The site on bacterial flavin reductase posed a mixed chemical problem. Its strands and loops placed acidic side chains and exposed backbone beside hydrophobic residues, so a binder had to cover nonpolar surface without stranding polar groups away from water. The binder was a 121-residue nanobody. All structures and binding outcomes here were computed, and none was measured.

Target sequence: MFTDLNLNKFDESVFHLIGKQWMLITAGTSDSFNSMTASWGGFGFLWNMPVAFIFIRPQRFTKEFVEKNDFFTLTFFEKKHKNKLTFSGSHSGRDYDKVKETGLNPVETNLGNIYFNEARLVFECKKLYFDDLKPDHFLDRLISRNYPNEDYHRMFVGKIVNGLIRE

Starting nanobody: QVQLVESGGGMVQPGGSLRLSCAASGFTLNQYRMSWVRRAPGKGPEWVSTIYARIDHTTYADSVKGRFTISRDNAKNTLYLQMNSLKPEDTALYYCARRNPGPVKLPSWHWGQGTQVTVSS

Predicted structure:
């Protein structure tokens, strides 16, 4: 059972949530949506509002959905669902029906965005800004080792407009 | 109780205008995706227009684009459909509908009773 999340009382480690538990980034509507696994990102406070930072490589199918839609969602899962995040991160929605292959059950929000019933924690985000990471701005040259194919991430910033937590 | 009450229908000549209203009670209208749907005599339902929750993003069926405008007044908790340059083909029973959040496989709506629009010379 989901309840509304109070962001001012949210106390889970972002480093554990994103870096260890990972998340699904989902964009689209009930008619057409796509998801990808992400282990890079952040939460913060910018422009006097709570925001999420997500990073998407140019070849990811989900990037097209995040670009075409005004919103995206971030969903976090308990450990028993980790294999579903591994599948989503290693397979393209172009080639697979990820919903069918993972068995995740999509749910529509009031705003018409998509999350999954199996999630423990959900952030619904309104897209505010994007910019591409630029290699000539990497002040640590070792960062370029993450981009052997020059597939630099596009950063998206989204206002967190709703949060849901299970329990 | 969730209720949607449409009004503002009537008879009008081709080229005329009408504004439909949908008074909502039992929920905050701007927190839900809202649509107008019409049903012409002898035909199935036809989606007309949608306005999305908390933002003023709107979409329209091709047949009404440029002639109809969906809007809302959050203080009055009321949805509107401004219909201009009306044609005989716009004759239908017009319903206000609220999209309910929930499982994608089990879509649901809350419907009003409808208001009749008749366009004839």
């Amino acid at each position: 059972m989901f309840t509304d999340l109070n962001l001012n009382k949210f106390d889970e480690s972002v480093f554990h949530l994103i870096g260890k538990q990972w998340m699904l980034i989902t964009a689209g509507t009930s008619d057409s949506f796509n998801s990808m696994t992400a282990s890079w990102g952040g939460f913060g406070f910018l422009w006097n509002m709570p925001v999420a930072f997500i990073f998407i490589r140019p070849q990811r199918f989900t990037k097209e959905f995040v670009e075409k839609n005004d919103f995206f969602t971030l969903t976090f899962f308990e450990k028993k669902h980790k294999n579903k995040l591994t599948f989503s991160g290693s397979h393209s929605g172009r080639d697979y029906d990820k919903v069918k292959e993972t068995g995740l059950n999509p749910v529509e929000t009031n705003l018409g965005n998509i999350y999954f019933n199996e999630a423990r924690l959900v952030f619904e985000c309104k897209k505010l800004y994007f910019d591409d990471l630029k290699p000539d701005h990497f002040l640590d040259r070792l960062i370029s080792r993450n981009y052997p194919n020059e597939d630099y991430h596009r950063m998206f910033v989204g206002k967190i407009v709703n949060g849901l937590i299970r329990e | 109780q969730v209720q949607l009450v449409e009004s503002g229908g009537g008879m009008v000549q081709p080229g005329g205008s009408l504004r439909l209203s949908c008074a909502a009670s039992g929920f905050t209208l701007n927190q839900y995706r809202m649509s107008w749907v019409r049903r012409a005599p002898g035909k199935g339902p036809e989606w007309v227009s949608t306005i999305y929750a908390r933002i003023d993003h709107t979409t329209y069926a091709d047949s009404v684009k440029g002639r109809f405008t969906i809007s809302r007044d959050n203080a009055k908790n009321t949805l509107y459909l401004q219909m201009n340059s009306l044609k005989p083909e716009d004759t239908a029973l017009y319903y206000c509908a609220r999209r309910n959040p929930g499982p994608v496989k089990l879509p649901s709506w809350h419907w009003g009773q409808g208001t009749q629009v008749t366009v004839s010379s």

Numbering ran sequentially along each chain, with no antibody scheme. Each candidate carried changes to the template, meaning the best nanobody so far, and was ranked against it.

## Candidate 1: G102S and P103I

In CDR3, Gly102 made a backbone-to-backbone hydrogen bond with target Glu108, and Pro103 grazed target Pro106 and Val107. The predicted affinity conferred by G102S and P103I trailed the template's by far. No reliable pose emerged. A side chain at 102 may have disturbed the backbone pairing, though neither change was tested alone.

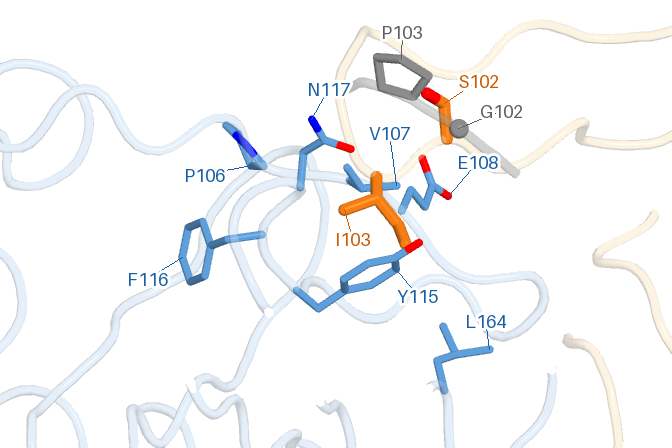
G102S and P103I overlaid on the template's pose near target Pro106, Val107 and Glu108, with old side chains gray, new ones orange and target residues blue. The close-ups each come from a single predicted structure, whose polar contacts are dashed; the text counts only contacts that most of the models share.

## Candidate 2: R33Y and V104I

Arg33 in CDR1 formed a salt bridge with target Glu108. Val104 in CDR3 lay against target Ser30, Pro106 and Val107, pairing backbones with Pro106. Given R33Y and V104I, the candidate was expected to bind far more weakly than the template. Its placement was uncertain. Either the aromatic ring or isoleucine's extra carbon could have crowded the interface.

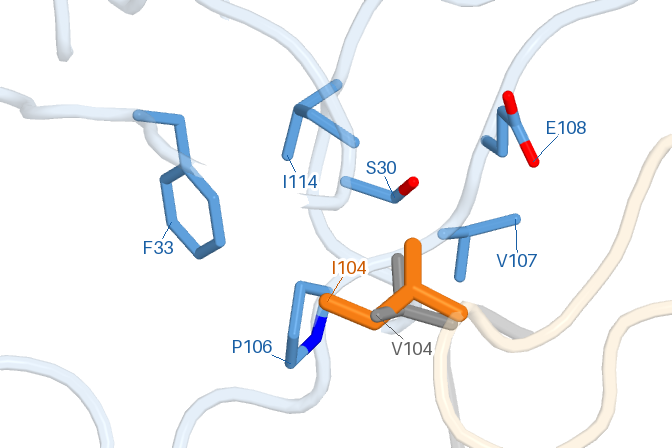
V104I beside target Ser30, Pro106 and Val107.

## Candidate 3: H57T and G102L

His57 in CDR2 brushed target Asp70, while Gly102 bonded to the backbone of target Glu108. Computed affinity following H57T and G102L turned out far lower. The complex could not be modelled convincingly. As with serine, leucine may have lacked the room or backbone freedom that glycine enjoyed.

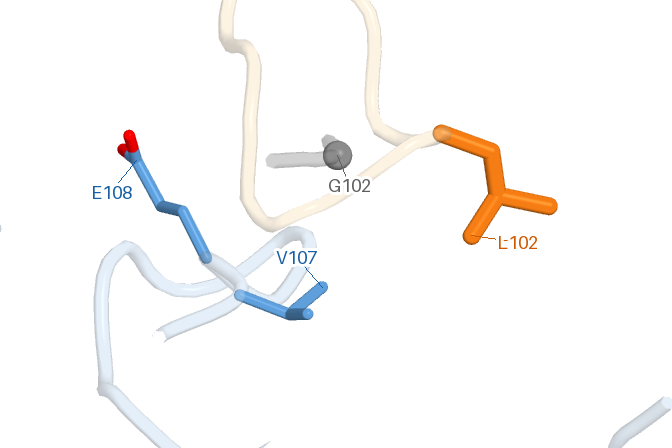
G102L overlaid on the template's pose near target Val107 and Glu108.

## Candidate 4: P103L and P107A

Of these CDR3 prolines, Pro103 lightly touched target Pro106 and Val107, and Pro107 had no consistent partner. With P103L and P107A, the binder was predicted to hold the target more firmly, and it became the template.

Leu103 rested against target Asn117, and Ala107 just reached target Glu108. Over in CDR2, His57 now leaned on target Asp70, Phe71 and Lys126. Releasing a proline constraint may have let the nanobody settle differently, but the credit could not be divided.

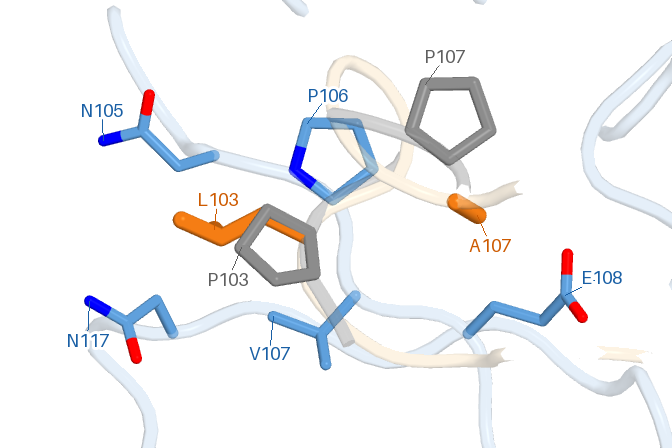
P103L and P107A near target Pro106, Glu108 and Asn117.

## Candidate 5: Q31D and P101R

Gln31 in CDR1 made a backbone hydrogen bond to target Asn110, and Pro101 in CDR3 covered target Glu108, Thr109 and Asn110. The modelled affinity with Q31D and P101R fell far behind the template's. No dependable arrangement was found. A long, flexible arginine was plausibly a poor substitute for a compact ring lying along the strand.

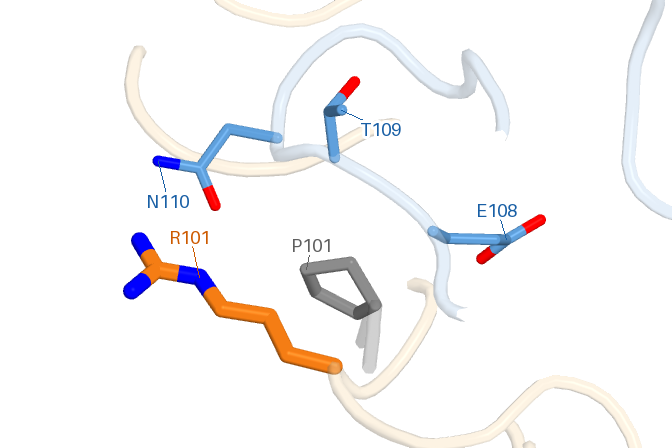
P101R beside target Glu108, Thr109 and Asn110.

## Candidate 6: Q31N and R54S

Gln31 had its backbone bond to target Asn110, and Arg54 in CDR2 skimmed target Asn110 and Asn162. Given Q31N and R54S, binding was expected to fall far short of the template's. The pose was unresolved. Both side chains became shorter, but their modest earlier contacts did not explain so large a loss.

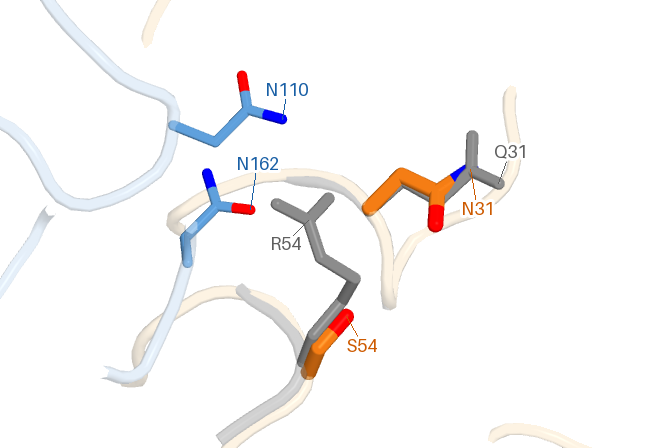
Q31N and R54S overlaid on the template's pose near target Asn110 and Asn162.

## Candidate 7: R33H and V104R

The binder's Arg33 paired with target Glu108, and its Val104 nestled among target Ser30, Pro106 and Val107. Predicted affinity after R33H and V104R came out much lower. No trustworthy complex resulted. Arginine was probably too long and polar for valine's place, although the ring introduced at 33 could also have contributed.

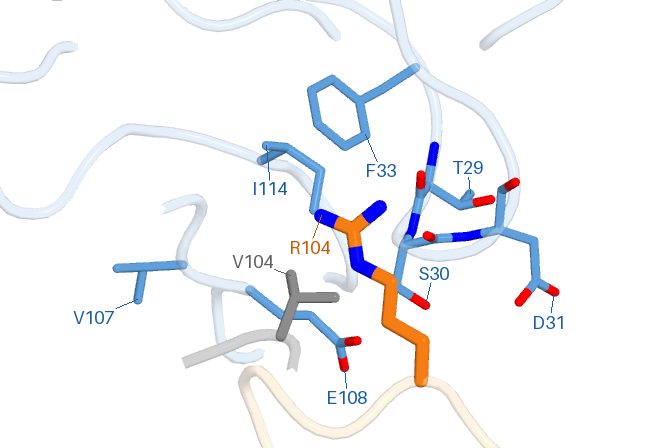
V104R overlaid on the template's pose near target Ser30, Phe33 and Val107.

## Candidate 8: R33K and A107T

Both binder residues met target Glu108, Arg33 through its salt bridge and Ala107 only faintly. With R33K and A107T, the modelled binder gripped the target more firmly, and both changes were carried forward.

Lys33 gave up the salt bridge and merely grazed target Asn110, Leu111 and Gly112. Thr107 pressed against target Glu108, and Tyr52 in CDR2 gained contact with target Phe71. The bridge from position 33 appeared dispensable, perhaps because the binder's Arg99 already paired with the same carboxylate.

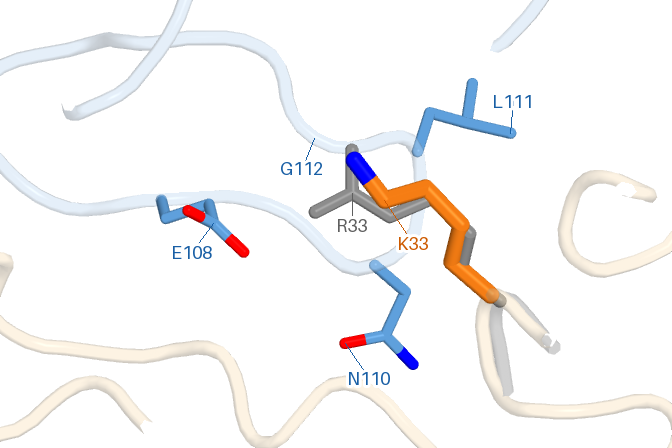
R33K near target Glu108, Asn110, Leu111 and Gly112.

## Candidate 9: R99T and P101R

Arg99 in CDR3 lay against target Glu108, formed a salt bridge with it and hydrogen-bonded to target Ser30. Pro101 spanned target Glu108 to Asn110. The computed affinity conferred by R99T and P101R lagged far behind the template's. No clear binding mode remained. Removing the surviving salt bridge was a likely cost, confounded by the loss of proline.

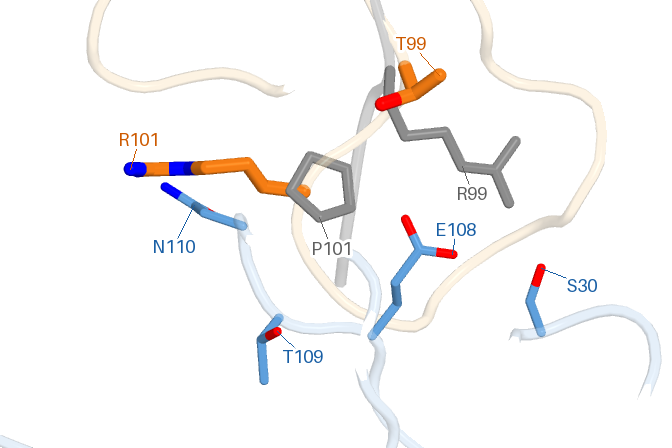
R99T and P101R overlaid on the template's pose near target Ser30, Glu108 and Asn110.

## Candidate 10: A53G and T107V

Ala53 in CDR2 sat against target Asn110, and Thr107 against target Glu108. Given A53G and T107V, the candidate was expected to bind much less well than the template. It could not be placed reliably. Glycine removed a packing methyl group and valine removed a hydroxyl near an acid, and either might have mattered.

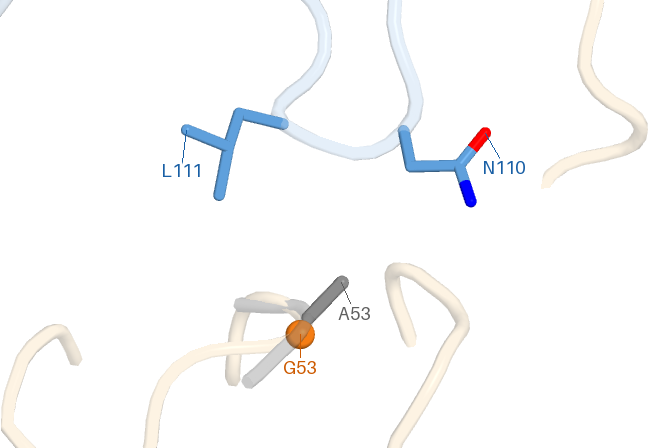
A53G overlaid on the template's pose near target Asn110 and Leu111.

## Candidate 11: K33L and L103P

Both binder residues made only glancing contacts, Lys33 with target Asn110, Leu111 and Gly112, and Leu103 with target Asn105, Pro106 and Val107. Predicted affinity following K33L and L103P turned out far higher, making this the new template.

Leu33 grazed the same residues as lysine, and the restored Pro103 brushed target Pro106 and Val107. The binder's Arg54 gained a hydrogen bond to target Asn110, while its Arg99 lost one to target Ser30. These contacts hardly explained the size of the gain. Leucine may have avoided burying an unpaired charge beside target Leu111, and proline may have steadied CDR3 now that position 107 was threonine.

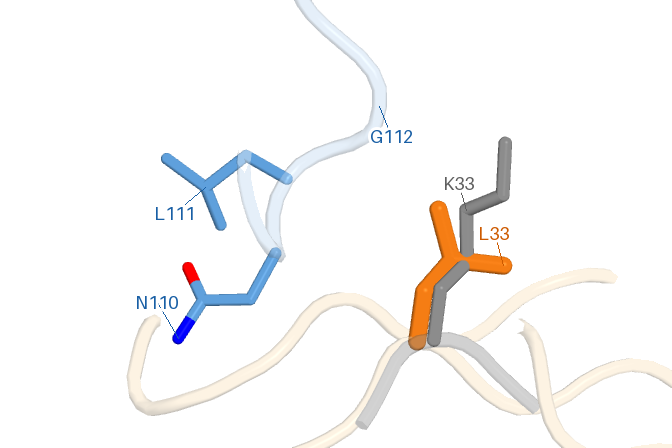
K33L beside target Asn110, Leu111 and Gly112.

## Candidate 12: H57Y and T107A

The binder's His57 hydrogen-bonded to target Asp70 and lay against Asp70, Phe71 and Lys126, while its Thr107 contacted target Glu108. With H57Y and T107A, the binder was predicted to hold the target less firmly. Tyr57 kept histidine's contacts, but Ala107 scarcely reached target Ser30 and Glu108. Thinner packing at 107 was the more visible explanation, without excluding a cost from tyrosine.

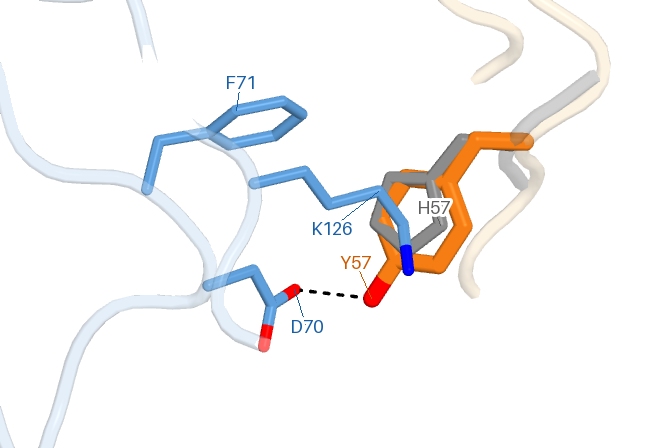
H57Y against target Asp70, Phe71 and Lys126.

## Candidate 13: R54K and I55V

In CDR2, Arg54 hydrogen-bonded to target Asn110, and Ile55 covered target Phe71 and Leu111. The modelled affinity conferred by R54K and I55V trailed the template's. Lys54 found no lasting partner, and Val55 retained only target Leu111. Both changes preserved chemical class but shortened reach, which probably mattered here.

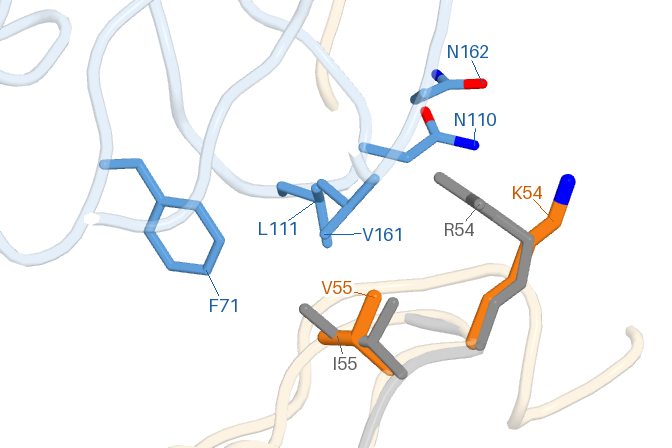
R54K and I55V near target Phe71, Asn110 and Leu111.

## Candidate 14: R54K and H57Y

The template's Arg54 and His57 hydrogen-bonded to target Asn110 and Asp70, respectively. Given R54K and H57Y, expected binding fell far short of the template's. No credible pose was obtained, although each change had allowed one in another pairing. Disturbing both polar contacts of CDR2 together may have been more than the loop could absorb.

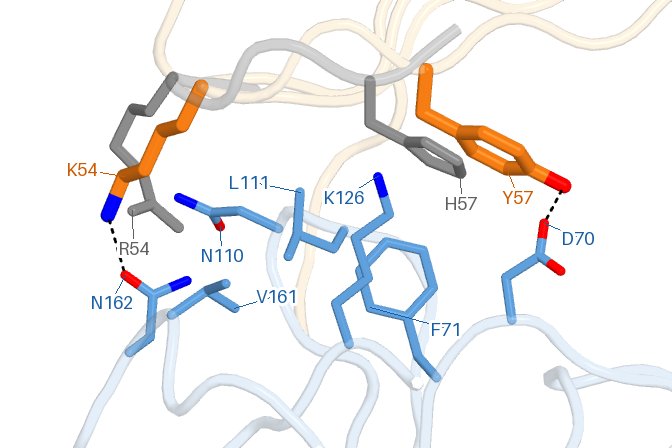
R54K and H57Y near target Asp70, Phe71, Asn110 and Lys126.

## Candidate 15: L33F and R54K

The binder's Leu33 skimmed target Asn110, Leu111 and Gly112, and its Arg54 bonded to that asparagine. Computed affinity after L33F and R54K proved far lower. The binding geometry was left uncertain. Every ring tried at 33 had accompanied a large loss, suggesting limited room, but each came with a second change.

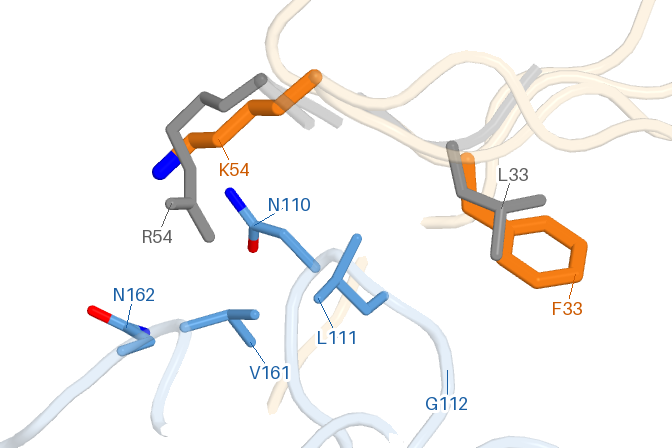
L33F and R54K near target Asn110, Leu111 and Gly112.

## Candidate 16: I55F and G102R

The binder's Ile55 rested on target Phe71 and Leu111, and its Gly102 paired backbones with target Glu108. With I55F and G102R, the predicted hold on the target was far weaker. No well-defined complex emerged. This again fitted a need for glycine at 102, though phenylalanine might also have overfilled the hydrophobic patch.

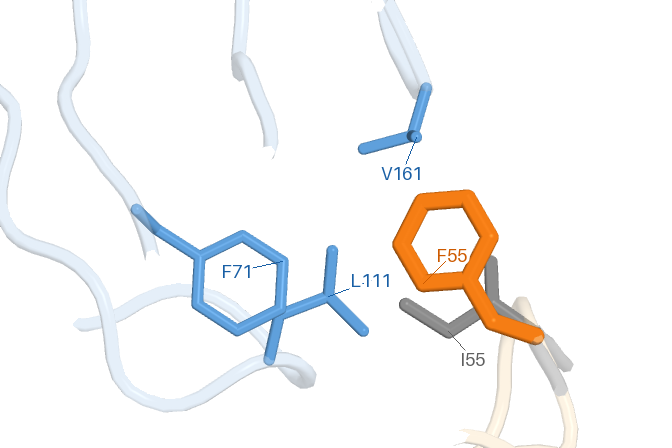
I55F overlaid on the template's pose near target Phe71, Leu111 and Val161.

## Candidate 17: Y52F and D56F

In CDR2, Tyr52 lay against target Phe71 and Leu111, and Asp56 just reached target Lys126. The predicted affinity conferred by Y52F and D56F trailed the template's by a wide margin.

Both phenylalanines kept those contacts. Elsewhere in the binder, Arg54 lost its bond to target Asn110, Pro101 lost its packing with target Thr109, and Arg99 regained a bond to target Ser30. Losing the hydroxyl, or the negative charge near lysine, may have shifted the whole interface.

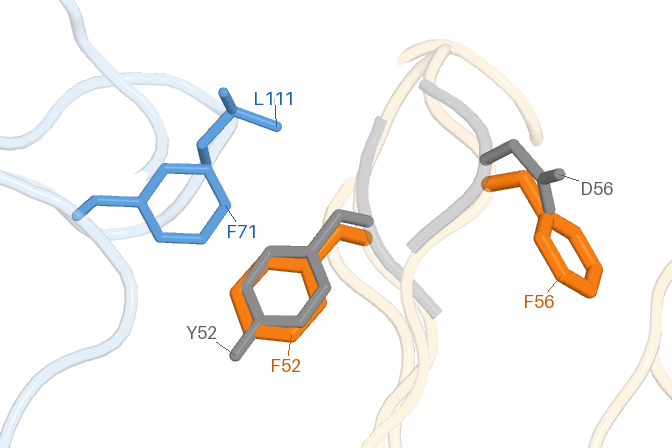
Y52F and D56F with target Phe71 and Leu111.

## The best design and the target's preferences

Candidate 11 ranked highest, with a confidently modelled interface and far better predicted binding than the start. Its net changes were R33L and P107T.

Final nanobody: QVQLVESGGGMVQPGGSLRLSCAASGFTLNQYLMSWVRRAPGKGPEWVSTIYARIDHTTYADSVKGRFTISRDNAKNTLYLQMNSLKPEDTALYYCARRNPGPVKLTSWHWGQGTQVTVSS

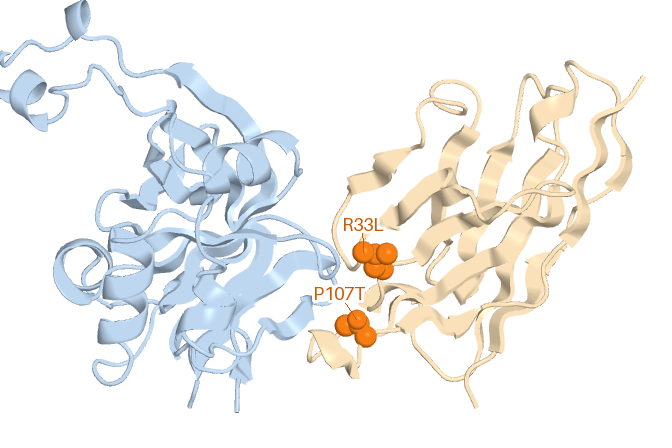
The final complex, with the target pale blue, the binder pale orange and the side chains differing from the start as orange spheres.

The predictions favored a CDR3 fitted closely along the target's strand. The binder's Gly102 and Val104 paired backbones with target Glu108 and Pro106, while its compact Pro101 and Val104 side chains supplied packing. Target Glu108 was best served by a positive partner at binder position 99 and a small, polar threonine at 107.

In CDR2, they favored Tyr52 and Ile55 over target Phe71 and Leu111, and a hydrogen-bonding His57 at target Asp70. Target Asn110 was met by the binder's small Ala53, its long Arg54 and a backbone bond from its Gln31, with an uncharged, aliphatic residue nearby at 33.

Because changes came in pairs, the cautions remained inferences. The predictions argued against side chains at binder position 102, rings at 33, anything larger than valine at 104, arginine at 101, shorter residues at 53 to 55 or 99, and stripping the polar groups from 52 and 56 together.